A minibinder against the major tail protein of Blautia obeum

The starting design was a 64-residue minibinder that laid its first helix and its third strand against the major tail protein of Blautia obeum.

Target sequence: MAFYGANTPVIAKYNVDTDTYSEGMVLAKLISTTVNPTYKEGSLAADDDSQSEYEKQFSYASVDAETDTVPIEAGKVMFGYQVGTGSGDDKDELTFGGDDQANYIGYGFVVRQKIHGAYSFVAIWLKKVLFTLSEESYTTAGDNIQFTGSKISGRATVTNKNKWKNQKTFGTQEEAIAYLKKKANITETESV

Starting binder: SPLTADELQQAYDHAQWMADQYDAEIKSLTATRNGDDGDIEVYAEFVNKNTGQVFVDELEFKPQ

Predicted starting complex, target first:
């Protein structure tokens, strides 16, 4: 599935042990995203199995996100890298160390669709995603990482509760965004 | 409580939207009201048009 015109990408670091999210943020720009599930193929047991059990054996989903940029703070959440803080040639340098590793994250977005004769806003939350990064996929430019090819790829898998996705339709974009913020455990603490 | 005819049509339209995203056909559809919020949960079985794989998906919606 490709969701051109998807908006309001949301990410949060996922803790596998507690089934909770932290460091949630809303990203600015999503050009497109794809979610392609793969299911296990298997034989039905003739005596005691149902077609539904065979058909429910989710394996993983391939996830792609195409963005204009990835803010450096979002890259920290997804990839766990260090960013140089000096003022010289190492400013904004990405550093990968023994402590730096990709994080499992929740990843969500909103899609505006016409369903039942009206525009609706579908909130989609992928509970456990691991995005991959290669050295050829990025450069830094000020506060932003720029990716060669502008595409991030990853896999969605099930949590320990055997769940991989939440999907809910709302009448307004604001409700769909609020749903994703709640999934990401985003607390609104800043005043304007 | 039972779904109205309009709510059943809404549930079908959501299932059809999911089917279109997967390039699939609806094999079966179950729609039930969530007692807490009055939201409707759609659970559907699909057949992929290209591979013939049968799979499931689900979605909640607020009835209009």
């Amino acid at each position: 599935m490709a969701f051109y015109g998807a908006n309001t990408p949301v990410i949060a670091k996922y803790n596998v042990d507690t089934d909770t999210y932290s460091e949630g943020m809303v990203l600015a720009k999503l050009i497109s995203t794809t979610v392609n599930p793969t299911y296990k193929e298997g034989s039905l047991a003739a005596d005691d199995d149902s077609q539904s059990e065979y058909e429910k054996q989710f394996s993983y989903a391939s996830v792609d996100a195409e963005t204009d940029t990835v803010p450096i703070e979002a890259g920290k959440v997804m990839f766990g890298y260090q960013v140089g803080t000096g003022s010289g040639d190492d400013k904004d340098e990405l550093t990968f160390g023994g402590d730096d590793q990709a994080n499992y994250i929740g990843y969500g977005f909103v899609v505006r669709q016409k369903i039942h004769g009206a525009y609706s806003f579908v909130a989609i939350w992928l509970k456990k995603v691991l995005f991959t990064l290669s050295e050829e996929s990025y450069t830094t430019a000020g506060d932003n990482i720029q990716f060669t090819g502008s595409k991030i790829s990853g896999r969605a898998t099930v949590t320990n509760k055997n769940k991989w996705k939440n999907q809910k339709t709302f009448g307004t974009q604001e409700e769909a965004i609020a749903y994703l913020k709640k999934k990401a455990n985003i607390t609104e603490t800043e005043s304007v | 409580s039972p779904l109205t005819a309009d709510e059943l049509q809404q549930a079908y339209d959501h299932a059809q939207w999911m089917a279109d995203q997967y390039d699939a056909e609806i094999k079966s559809l179950t729609a039930t009201r969530n007692g807490d919020d009055g939201d409707i949960e759609v659970y559907a079985e699909f057949v992929n048009k290209n591979t013939g794989q049968v799979f499931v998906d689900e979605l909640e919606f607020k009835p209009q």

Every structure and binding outcome here was computed, and none was measured.

On the binder's helix, Q9, Q10 and D13 met target H116, H14 touched target I115 and T169, and W17 lay against target F3, Q113, I115 and V122. Binder Q21 and Y22 reached target M1. On the strand, binder E60 paired its backbone with target Q167 and T169, while binder D39 and D57 formed salt bridges with target K168 and K165, respectively. Each variant was built on the best design so far, the incumbent, and compared with it.

1. The E60Y variant was, by the model's reckoning, as good a binder as the incumbent. Tyrosine kept glutamate's backbone hydrogen bonds to target Q167 and T169 and its packing against K168. The negative charge therefore seemed dispensable, and the mutation was set aside.

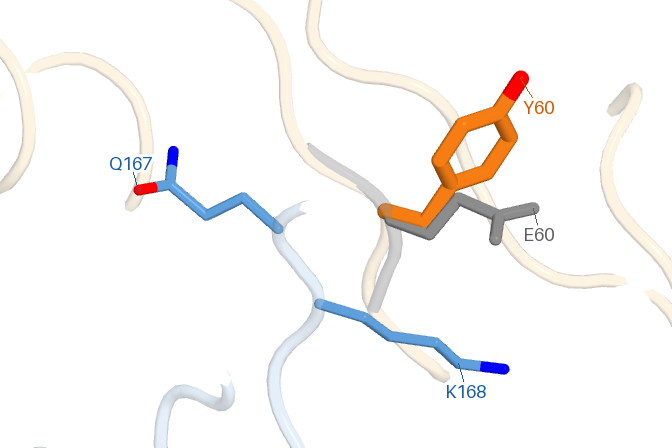
Binder E60Y beside target Q167 and K168, with the old side chain gray, the new one orange and target residues blue. These views use one predicted model apiece and draw its polar contacts as dashes; only those that persist from model to model count as bonds in the text.

2. V56D/L59G appeared, in this model, to leave the binder far worse at binding. Binder V56 had grazed target Y39 and E55, and L59 had rested on target Q167; now the complex could not be placed reliably. Aspartate near an acidic residue may have been unwelcome, and glycine removed packing and tends to loosen strands, but their effects were not separated.

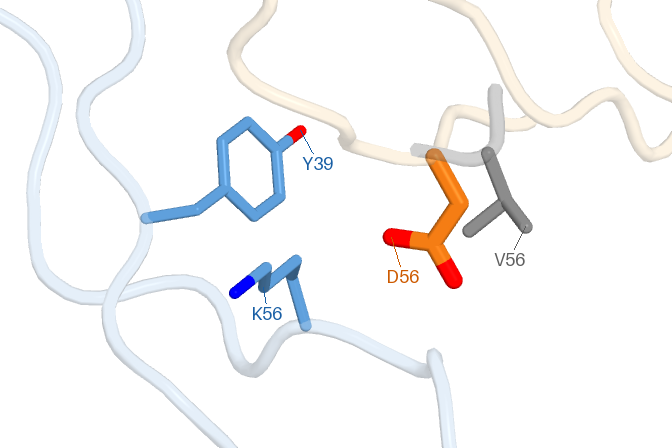
Binder V56D with target Y39 and K56.

3. Q64M gave a binder predicted to be on par with the incumbent. The terminal glutamine had only brushed target A118 and S120, and methionine found no lasting partner. This end of the chain seemed to contribute little, and Q64 stayed.

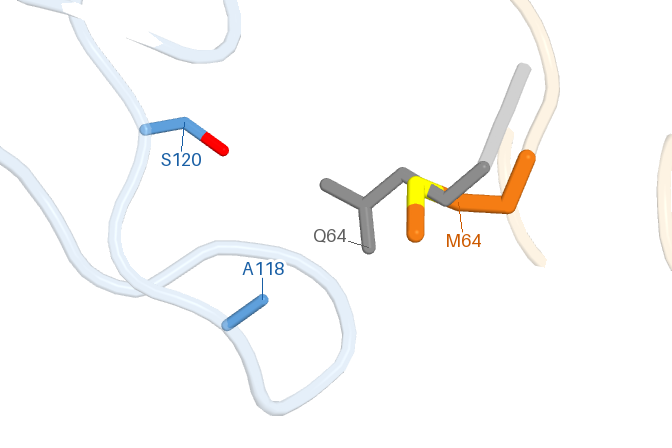
Binder Q64M with target A118 and S120.

4. The H14M mutation compromised predicted affinity. Methionine still packed against target I115 and T169, but it could not supply histidine's hydrogen bond to T169, and a new contact between binder L59 and that threonine did not compensate. The site may have preferred a polar side chain.

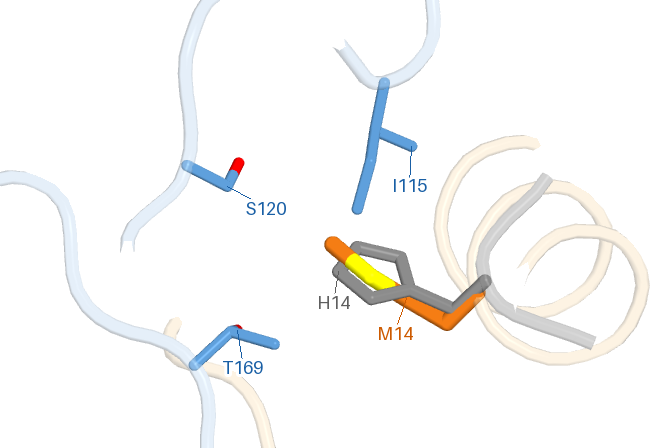
Binder H14M with target I115, S120 and T169.

5. The D39S/E60N variant was computed to be a weaker binder than the incumbent. Serine gave up the salt bridge to target K168, and asparagine kept only a backbone bond to target T169. The binder shifted, gaining some packing at target V111, P37 and Y39 while its helix lost contacts with H116 and T169. A looser hold around K168 was a plausible cause, though neither mutation was tested alone.

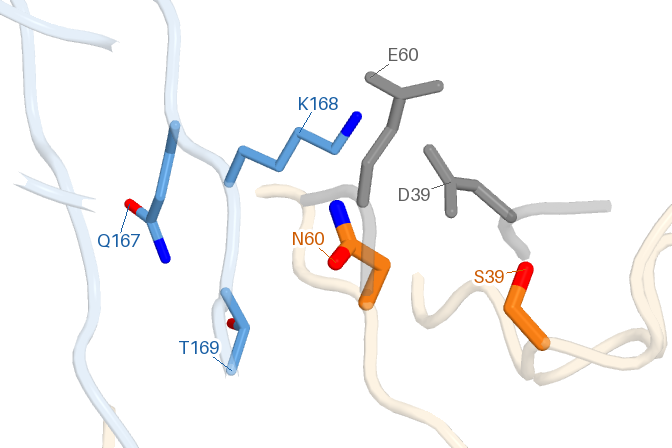
Binder E60N and D39S with target Q167, K168 and T169.

6. D57E appeared to leave the modelled binder no better or worse at binding. The longer acid preserved the salt bridge to target K165 and added a hydrogen bond to target Y39. Binder M18 and K62 also picked up contacts with target Q167 and T169, respectively. Either acid seemed to serve, and D57 was retained.

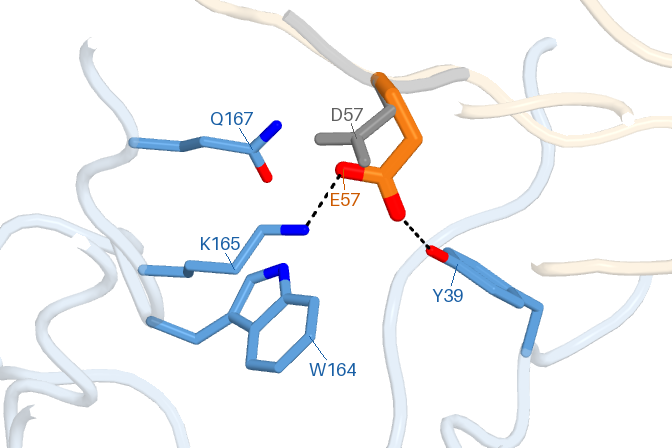
Binder D57E with target Y39, W164, K165 and Q167.

7. With K27V, predicted binding was level with the incumbent's, which remained in place. Neither side chain on the binder's first strand engaged the target consistently. The bond from binder H14 to target T169 disappeared at no evident cost, so its loss alone may not have explained the H14M result.

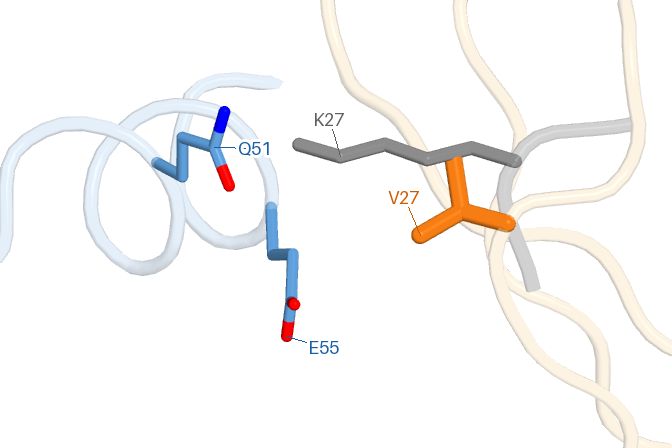
Binder K27V with target Q51 and E55.

8. The D6S/D13T mutations severely compromised computed affinity. Binder D6 had been at the fringe of target H116, whereas D13 had both packed against it and hydrogen-bonded to it. The variant had no dependable docked arrangement. Losing D13 was the likelier cause, although the pair left that unproven.

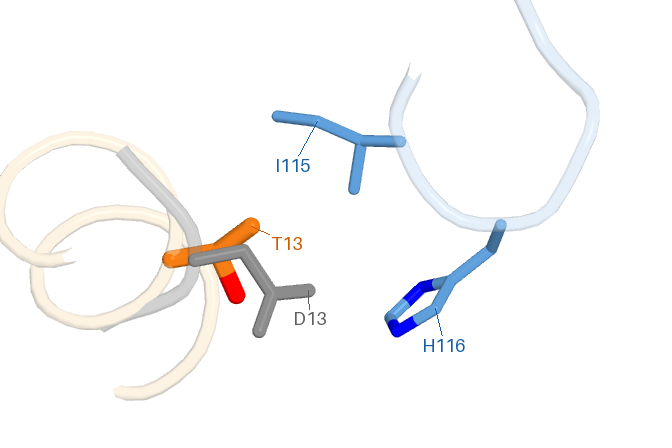
Binder D13T with target I115 and H116.

9. The V54H variant was, in the prediction, about as good a binder as the incumbent. Valine had made no regular contact, while histidine packed against the target's Y54 and made a backbone hydrogen bond with it. These additions brought no clear benefit, and the valine stayed.

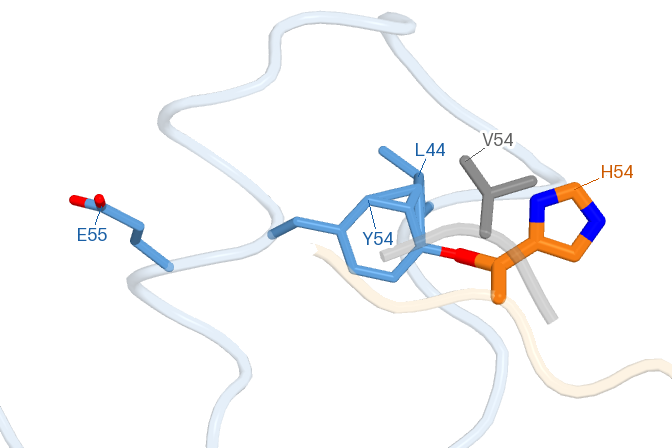
Binder V54H with target L44, Y54 and E55.

10. D6E/V56P appeared in the model to make the design better at binding, and it became the incumbent. Binder E6 had no persistent contact, but P56 packed against target Y39 and made a backbone hydrogen bond to it, where valine had scarcely reached. On the helix, D13 gained packing on target I115 and W17 on target V111, while Q9 and Q10 left target H116 and H14 lost its bond to target T169. Proline's rigid ring may have settled the strand against the tyrosine, but the credit belonged to the pair.

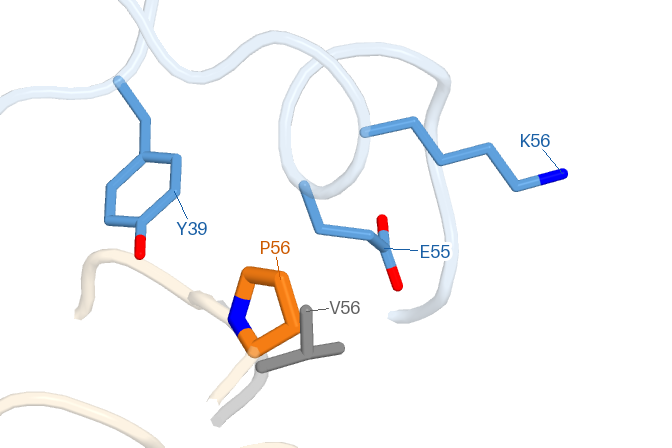
Binder V56P with target Y39, E55 and K56.

11. Y22L/E60K gave what was predicted to be a far poorer binder than the new incumbent. Leucine still touched target M1 but lost tyrosine's contact with target P37. Lysine kept the backbone pairing at binder position 60, yet brought a positive charge close to target K168. Both lost packing and repulsion could have contributed.

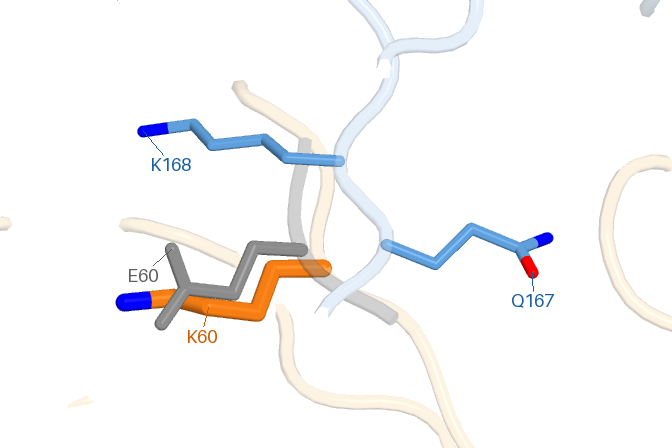
Binder E60K with target Q167 and K168.

12. The E60K mutation alone also compromised predicted affinity, though less severely. The bonds to target Q167 and T169 survived, with lysine again beside target K168. Since neutral tyrosine had been tolerated here, repulsion explained this better than loss of the acid did. The larger drop in the previous variant suggested that Y22L had carried a cost of its own.

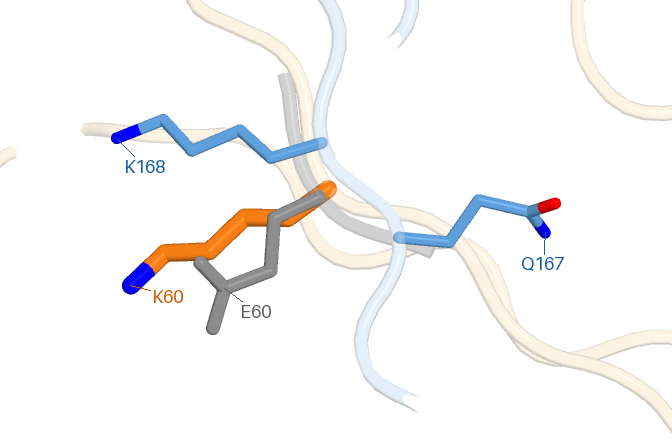
Binder E60K, as a single mutation, with target Q167 and K168.

13. The E45K variant came out of the model as a weaker binder than the incumbent. Neither glutamate nor lysine at this position on the binder's second strand held a contact with the target, so the contacts did not explain the result.

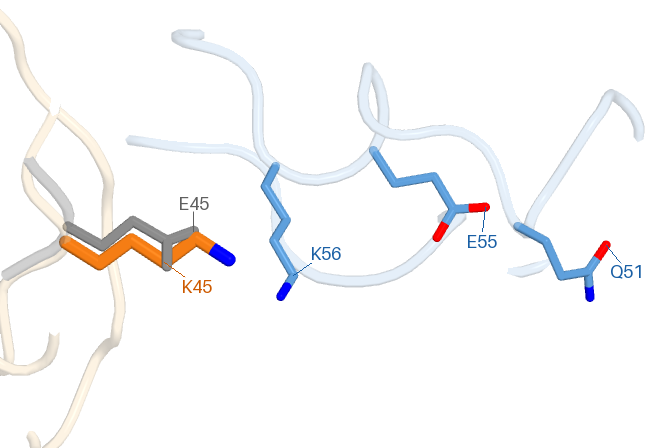
Binder E45K with target Q51, E55 and K56.

14. H14N appeared to leave the modelled design better at binding, and it was carried forward. In the incumbent, histidine had merely packed against target I115 and T169. Asparagine instead hydrogen-bonded to both target Q113 and T169, although binder D13 lost its packing on target H116. A compact amide, able to donate and accept bonds, probably suited these polar neighbours better than histidine or methionine had.

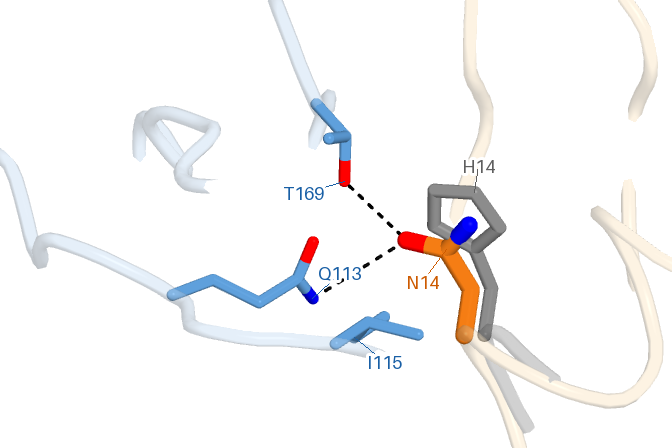
Binder H14N with target Q113, I115 and T169.

15. Q21Y gave a binder expected to outperform the incumbent, and it too was kept. Glutamine had touched only target M1. Tyrosine packed against target M1, A2, F3 and V35 and hydrogen-bonded to the backbones of M1 and V35. It seemed to suit this spot by combining a broad ring with a hydroxyl that could reach the main chain.

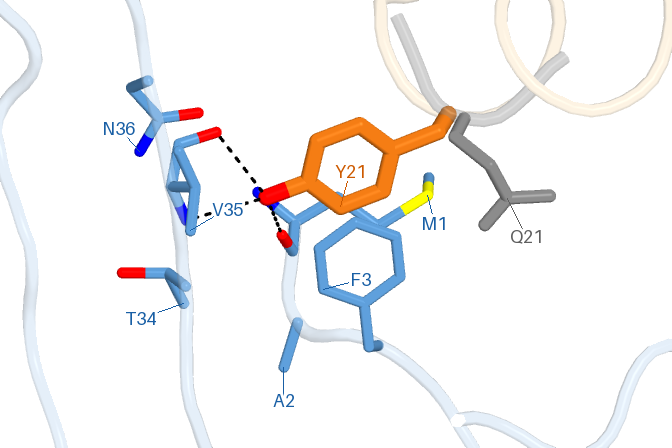
Binder Q21Y with target M1, A2, F3, T34, V35 and N36.

That variant was the best overall, carrying D6E/H14N/Q21Y/V56P. It was predicted to bind far better than the starting design, with a confidently modelled interface.

Final binder: SPLTAEELQQAYDNAQWMADYYDAEIKSLTATRNGDDGDIEVYAEFVNKNTGQVFPDELEFKPQ

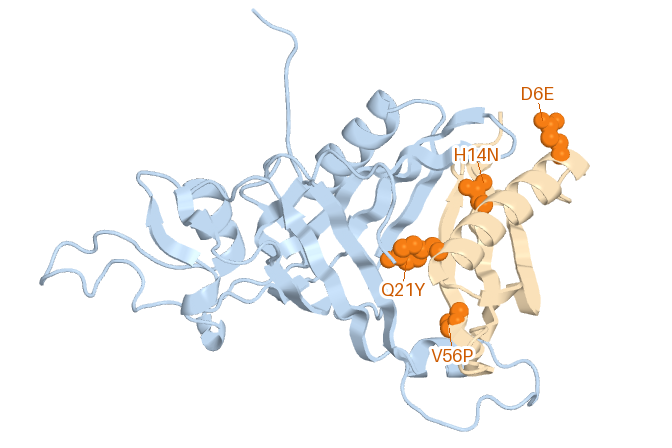
The whole final complex, with the target pale blue, the binder pale orange and side chains that differ from the start shown as orange spheres.

Along the binder's helix, the predictions favored aromatic packing interspersed with polar contacts. Y21 covered the target's N-terminus and V35, Y22 met target P37, and W17, which was never varied, lay on target F3, V111, Q113 and V122. A small amide at position 14 served target Q113 and T169, with D13 probably worth keeping for target H116.

Along the strands, they favored backbone pairing between position 60 and target Q167 and T169, with glutamate or tyrosine as the side chain. The best design also had L59 on target Q167, F55 and P56 on target Y39, and acids at 39, 57 and 58 facing target K168, K165 and K163, respectively. The predictions argued against lysine at 60 or 45, methionine at 14 and probably leucine at 22, and against the pairs V56D/L59G, D6S/D13T and D39S/E60N.